Mutations in an antibody Fv modelled against cation tolerance protein CutA

Target, CutA from Actinomycetes (residues unprefixed): MTVHLVVTTATPDRKSGEQLAGSAVAARLAGTAQVVGPITSFFRHLGESGQGEEFNVTFKTTDARYAELEAHIIANHPWNKPEVTAVELVRGSADYLAWAEESTRRD

Starting Fv (heavy chain H: and light chain L:, each numbered sequentially): VH: QVQLQESGPGLVKPSETLSLTCTVSGYSIKDALLWGWIRQPPGKGLEWIGSIVYTKLAVYNPSLKTRVTISVDTSKNQFSLKLSSVTAADTAVYYCARQDRSGSGARSRQRKAFDIWGQGTMVTVSS VL: QSALTQPPSASGSPGQSVTISCTGTSSDIGDNNYLSWYQQHPGKAPKLMIYEVSKRPSGVPDRFSGSKSGNTASLTVSGLQAEDEADYYCSSFLPGPRTVFGGGTKLTVL

The two are predicted to dock like this:
């Protein structure tokens, strides 16, 4: 049974988020991707508390493509250690999940 | 001290496969952002061939994509280049190079430049 | 597809300054801050001299400086020395990821 994932990162601006989303889909590393924002992120940076306007980027993919998607996000991301995390989709409509699996198939 | 060393046959016959290995010492291959192959024909400029990203994803120059494979062997701390169906136009010095992950904080910007290069190895395509 | 254009040669006398240009598109240069310069002596590997438009790695003298205006990146070598005679390549890091190089500039110290 195919394991489907929602993968998430955050970017400092909309342009870099759209670039990641578009390039991942074009490379068939994700079936769909979405840019949500602006958001207010709270974090620590260089030993200090900080906050900033960021953009959340989500990707729908399969476990089979996760390692390649992670590498793609890290390499094309402006930050050194960007957030790249995944949660499993426990349910979805059958037609969508079949389409998502086909859309992320290699070759 | 980080060192990269290219190795492989210096002479390859036309239509065969060029095969090179880059051995990395003083640094774990899995720690860099990416490892690249760059070539330079005699008297000409640098051309990026491709890279292996985070040891997981190979990306290639579109002009060479159909003939190139880049792979990694983390247990030997090596990455490799194969270029198929070679012609005289593939005669060049071949370099391997590293892009390190730079910056101390997670939200620090990446440098995105090749900071360490191998010495290069000449590959001649000839009968 | 992107291409970076450099003059094929540049020259200057010892102690003078020389500027090498690198021209591309807005996506290659104008809107892209991942611009680098490499120095290459004959028979040697390239050496990173400038990254992120104007930053120098440790060990690179401050007489090497980088800048950008519009779609043109520039490397300036001041106080020219005989050892600066080399080939210089600009480079742009693009989404994909991809790397593109300029055609190179041979710098001669007269």

Every structure and every effect on binding reported here came from computation rather than experiment.

(1) The L:P95I mutant was predicted to bind CutA more tightly than the starting Fv. In CDR-L3, L:Pro95 had rested against Gln19 on a target helix. Isoleucine kept that contact and also reached Asn76 on another helix, so the gain probably came from a longer nonpolar side chain covering more surface. A hydrogen bond from H:Arg101 to the Asn80 backbone disappeared without cancelling the benefit. This mutant became the template.

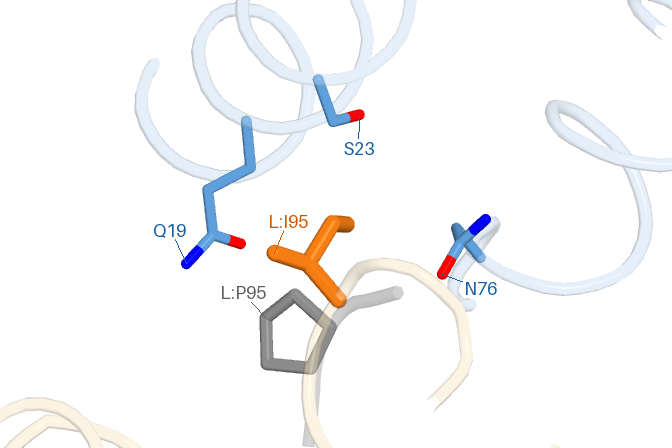
L:P95I beside Gln19, Ser23 and Asn76, with the old side chain in gray, the new one in orange and target residues in blue. Each close-up shows one of several predicted models, with close polar atoms joined by dashes; the text follows the consensus of the predictions, so the two can differ.

(2) The H:S104D mutant showed modelled binding on par with the template. H:Ser104, in CDR-H3, had made no lasting contact, and aspartate only grazed Leu46 and Asn80 in the target's loops. Neither offered a positive charge to pair with the carboxylate, which may explain the lack of gain. H:Tyr54 also lost its contact with Ala71. The template was retained.

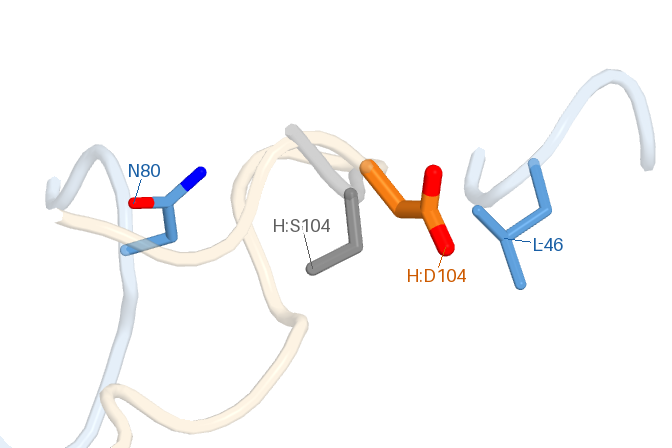
H:S104D with target residues Leu46 and Asn80.

(3) For the L:N33D mutant, the predicted affinity held steady. Neither asparagine nor aspartate at this CDR-L1 position engaged CutA consistently, so the added charge apparently had nothing to act on. The mutation was not kept.

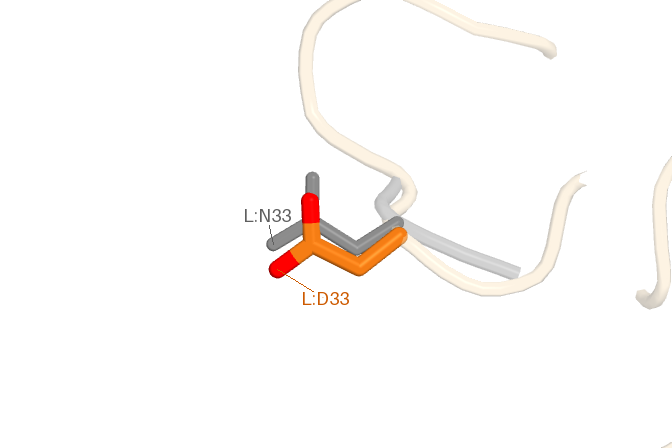
L:N33D, with no target residue near enough to be drawn.

(4) When H:D31N/L:N33D was introduced, computed binding stayed about where it was. The pair removed a negative charge from CDR-H1 and added one to CDR-L1, at positions that made no stable target contact before or after. The bond from H:Arg101 to the Asn80 backbone returned, evidently with little effect. The template was unchanged.

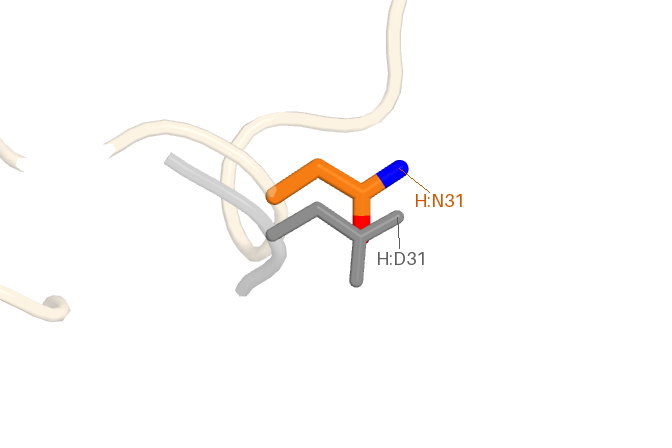
H:D31N, with no target residue within drawing range.

(5) The H:Q110F/L:I95Q mutant was expected to bind less tightly than the template. H:Gln110, in CDR-H3, had lain against Trp79 and Asn80. Phenylalanine preserved the Trp79 contact and the main-chain bond to Pro78, but touched Ala75 in place of Asn80. L:Gln95 stayed on Asn76 and exchanged the packing on Gln19 for a hydrogen bond to Ser23.

Elsewhere, H:Leu33 came away from Ile74 and Ala75, and H:Tyr54 from Ala71. The bulky ring may have displaced the heavy chain from this helix, although the effects of the two mutations could not be separated. Both were discarded.

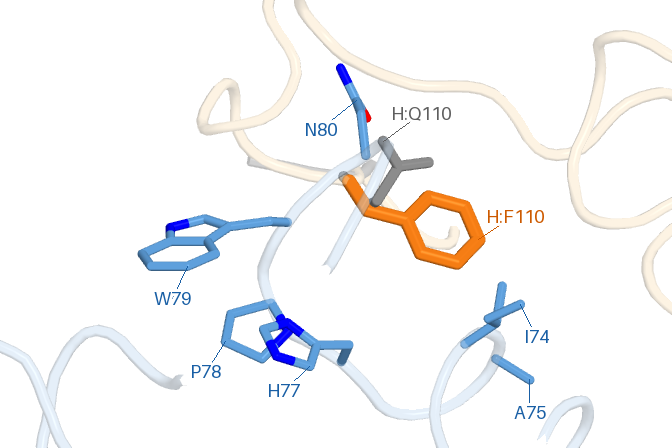
H:Q110F among target residues Ile74, Ala75, His77, Pro78, Trp79 and Asn80.

(6) The H:Y54R/H:K56V/H:S104D/H:S108G mutant showed stronger predicted binding than the template. In CDR-H2, H:Arg54 packed on Ala71 and Ile74 as tyrosine had, and added a salt bridge to Glu70. That acid had previously paired with H:Lys56, which also lay against Ala67, whereas valine only brushed Ala67, Glu68 and Ala71. Arginine thus supplied both nonpolar contact and charge from one position.

In CDR-H3, H:Asp104 settled against Leu46, and H:Gly108 kept the main-chain bond that serine had made with Asn80. The H:Arg101 bond to Asn80 was also regained. H:S104D had been neutral alone, which suggested that the gain required some of the other mutations, but none was isolated. All four were carried into the new template.

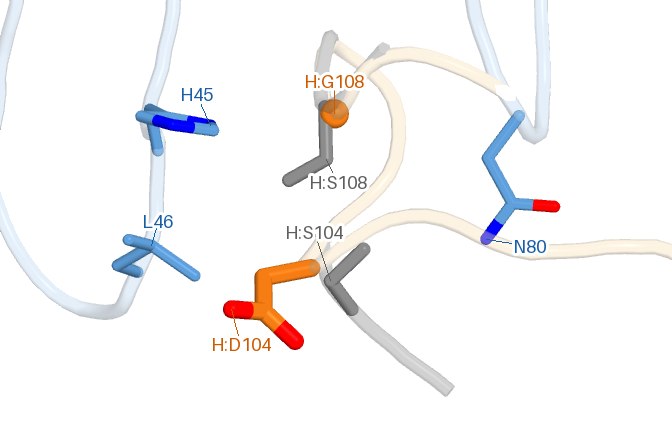
H:S108G and H:S104D near target residues His45, Leu46 and Asn80.

(7) For the H:R54L/H:V56M/H:R107E/L:G96Y mutant, the predicted affinity fell sharply. No reliable model of the complex emerged, so only the template's contacts could inform an explanation. There, H:Arg107 lay against Phe43 and Trp79 and formed a salt bridge with Glu54 on a target strand. Glutamate would have set like charges together at this site, while H:Leu54 could not have paired with Glu70.

L:Gly96 had bonded through its backbone to His72 and Asn76, a close approach that might not have accommodated tyrosine. H:Val56 had been marginal. Several causes were therefore plausible, and the template was retained.

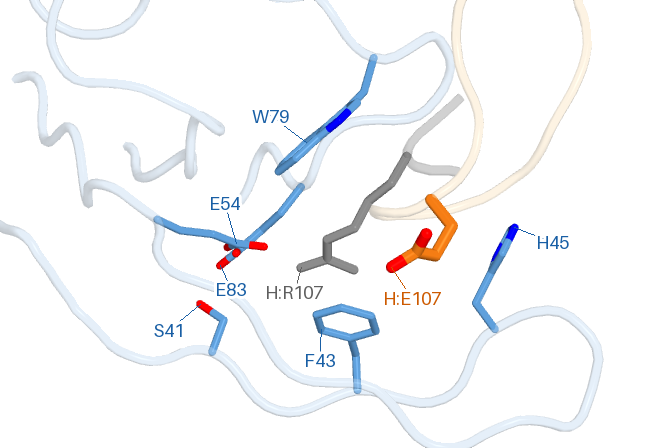
H:R107E with target residues Ser41, Phe43, His45, Glu54, Trp79 and Glu83.

(8) With H:L33V/H:V53E/H:A106D/L:F93H, computed binding dropped far below that of the template. This mutant also could not be placed on CutA with confidence. In the template, H:Leu33 covered Ile74 and Ala75, and H:Val53 covered Ala71. Shortening the former and charging the latter would be expected to suit this nonpolar helix face poorly.

H:Ala106 had packed against Lys81 and made main-chain bonds with Asn80 and Lys81, while L:Phe93 had only skimmed Ala75 and Asn76. Aspartate near a lysine could in principle have helped, but no individual contribution could be resolved. None of the mutations was kept.

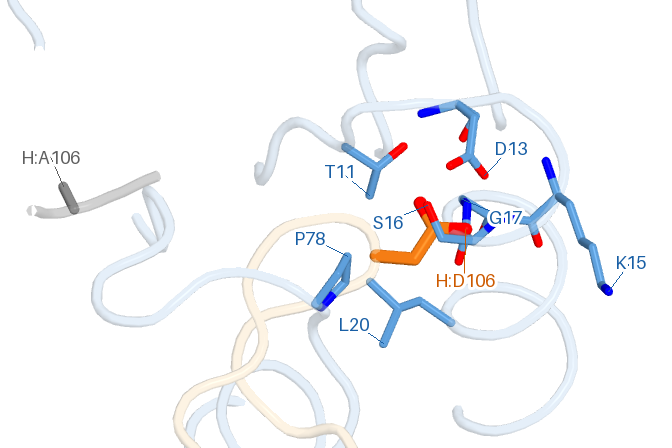
H:A106D, with the mutant superimposed on the template's pose, shown with target residues Thr11, Asp13, Lys15, Ser16, Gly17, Leu20 and Pro78.

(9) The H:R107G mutant was predicted to bind less tightly than the template. Removing the side chain eliminated the Glu54 salt bridge and the packing on Phe43. At Trp79, packing and a backbone bond gave way to a faint contact. The neighbouring H:Ala106 also lost its hold on Asn80 and Lys81.

Arginine thus appeared to match a site combining aromatic rings with an acid, and to steady the adjoining loop. This agreed with the result for the mutant containing H:R107E. The arginine was retained.

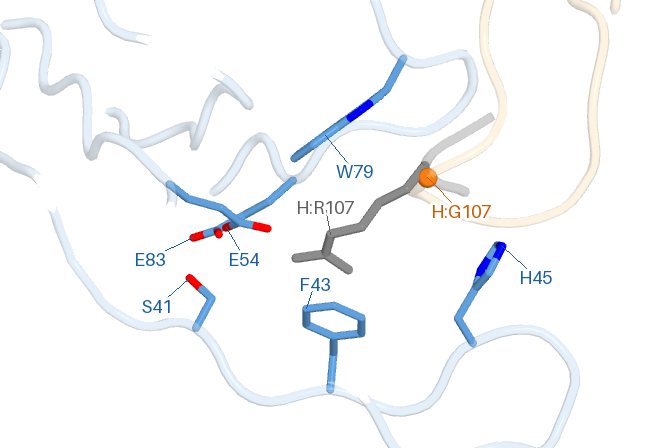
H:R107G with target residues Ser41, Phe43, His45, Glu54, Trp79 and Glu83.

(10) The H:D104E/L:D31M mutant showed computed binding comparable to the template's. Glutamate lay against Leu46 as aspartate had. In CDR-L1, the hydrogen bond from L:Asp31 to Lys15 used the binder's backbone and survived the change to methionine, suggesting that the acidic side chain mattered little. H:Arg107 lost its backbone bond to Trp79 at no evident cost. The template was unchanged.

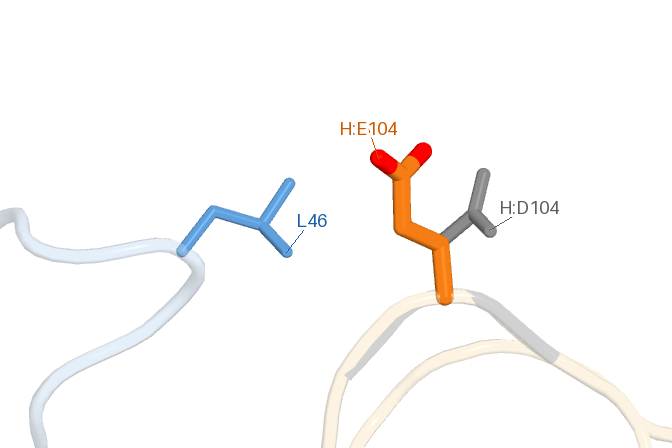
H:D104E beside target residue Leu46.

(11) For the H:G103L mutant, the modelled affinity declined. H:Gly103 had formed a backbone hydrogen bond with Asn80, which leucine only grazed. Glycine permits backbone angles that are unfavorable for other residues, and this part of CDR-H3 may have relied on that freedom. H:Arg107 also lost its backbone bond to Trp79. Added packing of H:Val53 on Ala75 and of H:Arg107 on His45 did not compensate, and the mutation was dropped.

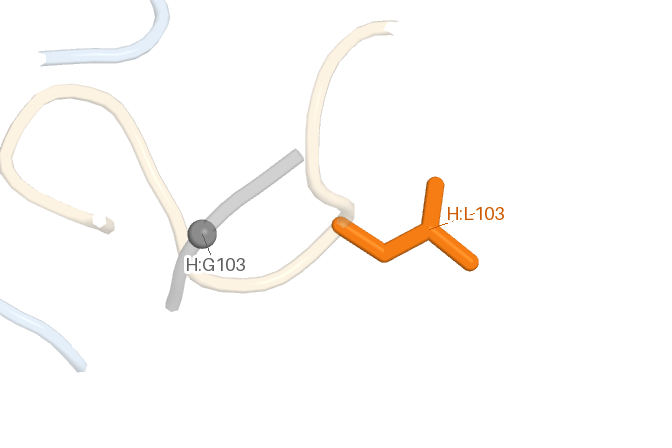
H:G103L, with the template superimposed on the mutant's pose and no target residue close enough to be drawn.

(12) When H:Q99V/H:R109P was introduced, predicted binding rose. In CDR-H3, neither H:Gln99 nor its replacement made sustained target contact, and H:Pro109 touched Pro78 as lightly as arginine had. The main-chain bond between H:Gln110 and Pro78 was lost, as was the packing of L:Pro97 on Asn76.

The contacts therefore did not explain the gain. Proline and the branched valine might have restricted the loop to a shape suited to CutA, but this was conjecture. Both mutations entered the template.

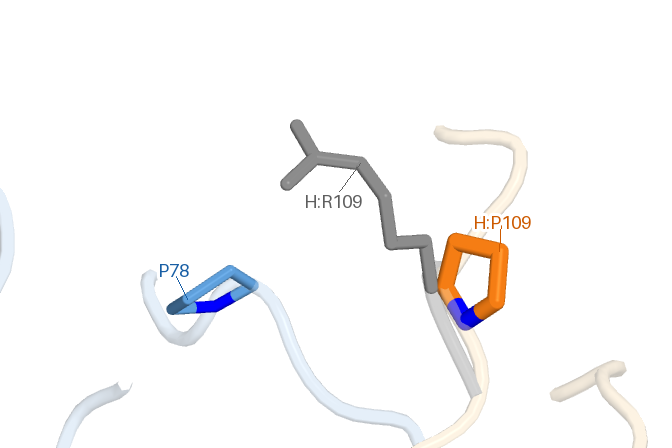
H:R109P beside target residue Pro78.

(13) The L:D31R mutant was expected to bind about as well as the template. The backbone bond to Lys15 persisted, although arginine brought a positive charge close to that lysine. Acidic, nonpolar and basic residues had now all been tolerated here, consistent with a contact that depended on the main chain. Aspartate was retained.

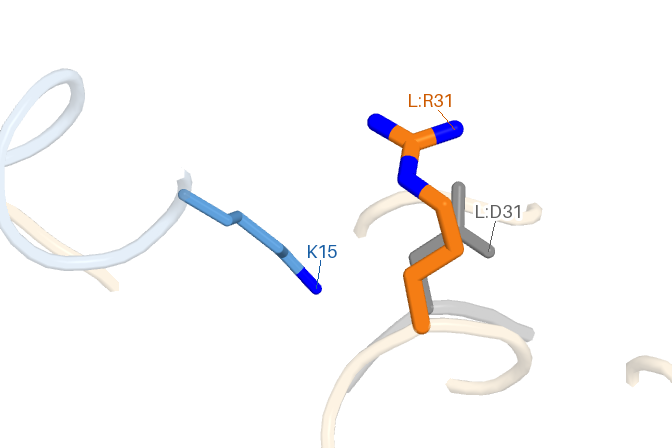
L:D31R beside target residue Lys15.

(14) The H:G108F/H:Q110M/L:F93M/L:L94D mutant showed much weaker predicted binding than the template. H:Phe108 kept the main-chain bond to Asn80 and added packing on His45 and Leu46. H:Met110 still lay against Trp79 and Asn80, but could not reproduce the hydrogen bonds from the glutamine amide to the backbone of Ile74, His77 and Trp79.

In CDR-L3, L:Met93 lost phenylalanine's light touch on Ala75, and L:Asp94 remained as marginal to Asn76 as leucine had been. The backbone bonds from L:Asp31 to Lys15 and from L:Gly96 to His72 also broke. Lost polar contacts and a shifted light chain may both have contributed, but no single mutation could be blamed. The template was retained.

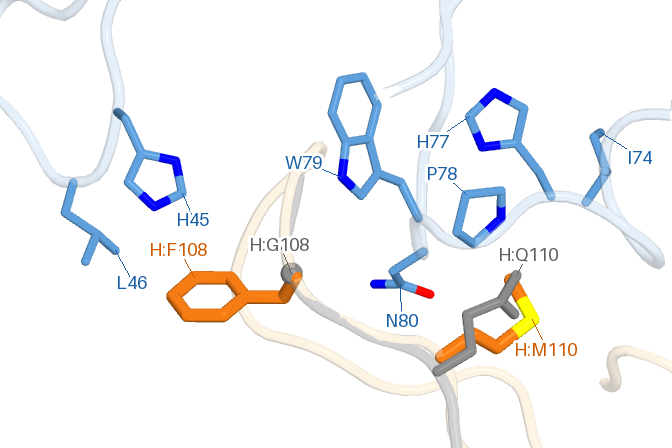
H:Q110M and H:G108F with target residues His45, Leu46, Ile74, His77, Pro78, Trp79 and Asn80.

(15) For the H:S102D/H:Q110N mutant, the computed affinity was essentially unchanged. H:Asp102 stayed at the fringe of Asn80, as serine had. The shorter H:Asn110 kept contact with Asn80 but gave up the Trp79 packing and the hydrogen bonds to the target backbone. Unless H:S102D masked a cost, those bonds were dispensable, and their loss alone was unlikely to explain the decline of the mutant containing H:Q110M. Neither mutation was adopted.

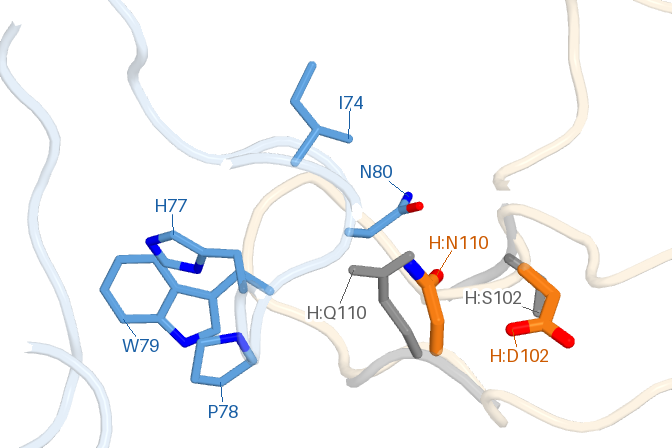
H:Q110N and H:S102D with target residues Ile74, His77, Pro78, Trp79 and Asn80.

The best design was mutant 12, which combined L:P95I, H:Y54R/H:K56V/H:S104D/H:S108G and H:Q99V/H:R109P. Its interface was modelled with confidence, and it was predicted to bind far more tightly than the starting Fv.

Final Fv: VH: QVQLQESGPGLVKPSETLSLTCTVSGYSIKDALLWGWIRQPPGKGLEWIGSIVRTVLAVYNPSLKTRVTISVDTSKNQFSLKLSSVTAADTAVYYCARVDRSGDGARGPQRKAFDIWGQGTMVTVSS VL: QSALTQPPSASGSPGQSVTISCTGTSSDIGDNNYLSWYQQHPGKAPKLMIYEVSKRPSGVPDRFSGSKSGNTASLTVSGLQAEDEADYYCSSFLIGPRTVFGGGTKLTVL

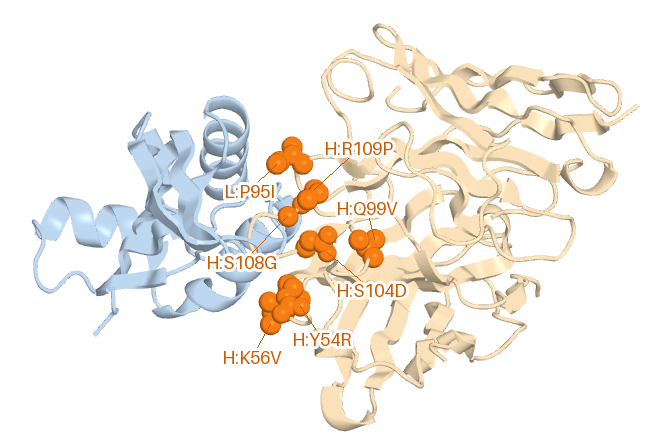
The final complex, with CutA in pale blue, the Fv in pale orange and the side chains that differ from the start as orange spheres.

Overall, the predictions favored a binder whose CDR-H3 followed the target loop from His77 to Lys81. H:Ala106 and H:Gly108 paired with its main chain, and H:Arg101, H:Gln110 and H:Lys112 offered polar side chains to backbone groups in and just before the loop. The clearest preferences were for arginine at H:107, against Phe43, Trp79 and Glu54, and for glycine at H:103. An amide side chain at H:110 was tolerated at either length, whereas mutants with a large nonpolar residue there fared worse, always alongside other mutations.

On the helix face bearing Ala71, Ile74 and Ala75, the models favored nonpolar cover from H:Leu33, H:Val53, H:Leu57 and L:Pro97. H:Arg54 also packed there, although its Glu70 salt bridge did not persist in the final model. Isoleucine at L:95 spanned Gln19 and Asn76, next to the closely approaching backbone of L:Gly96.

The predictions argued against removing the H:107 side chain or enlarging H:103. Less directly, they disfavored acids facing Glu54 or the nonpolar helix face, and bulk at L:96. Charge changes at H:31, H:104, L:31 and L:33 offered no evident benefit of their own.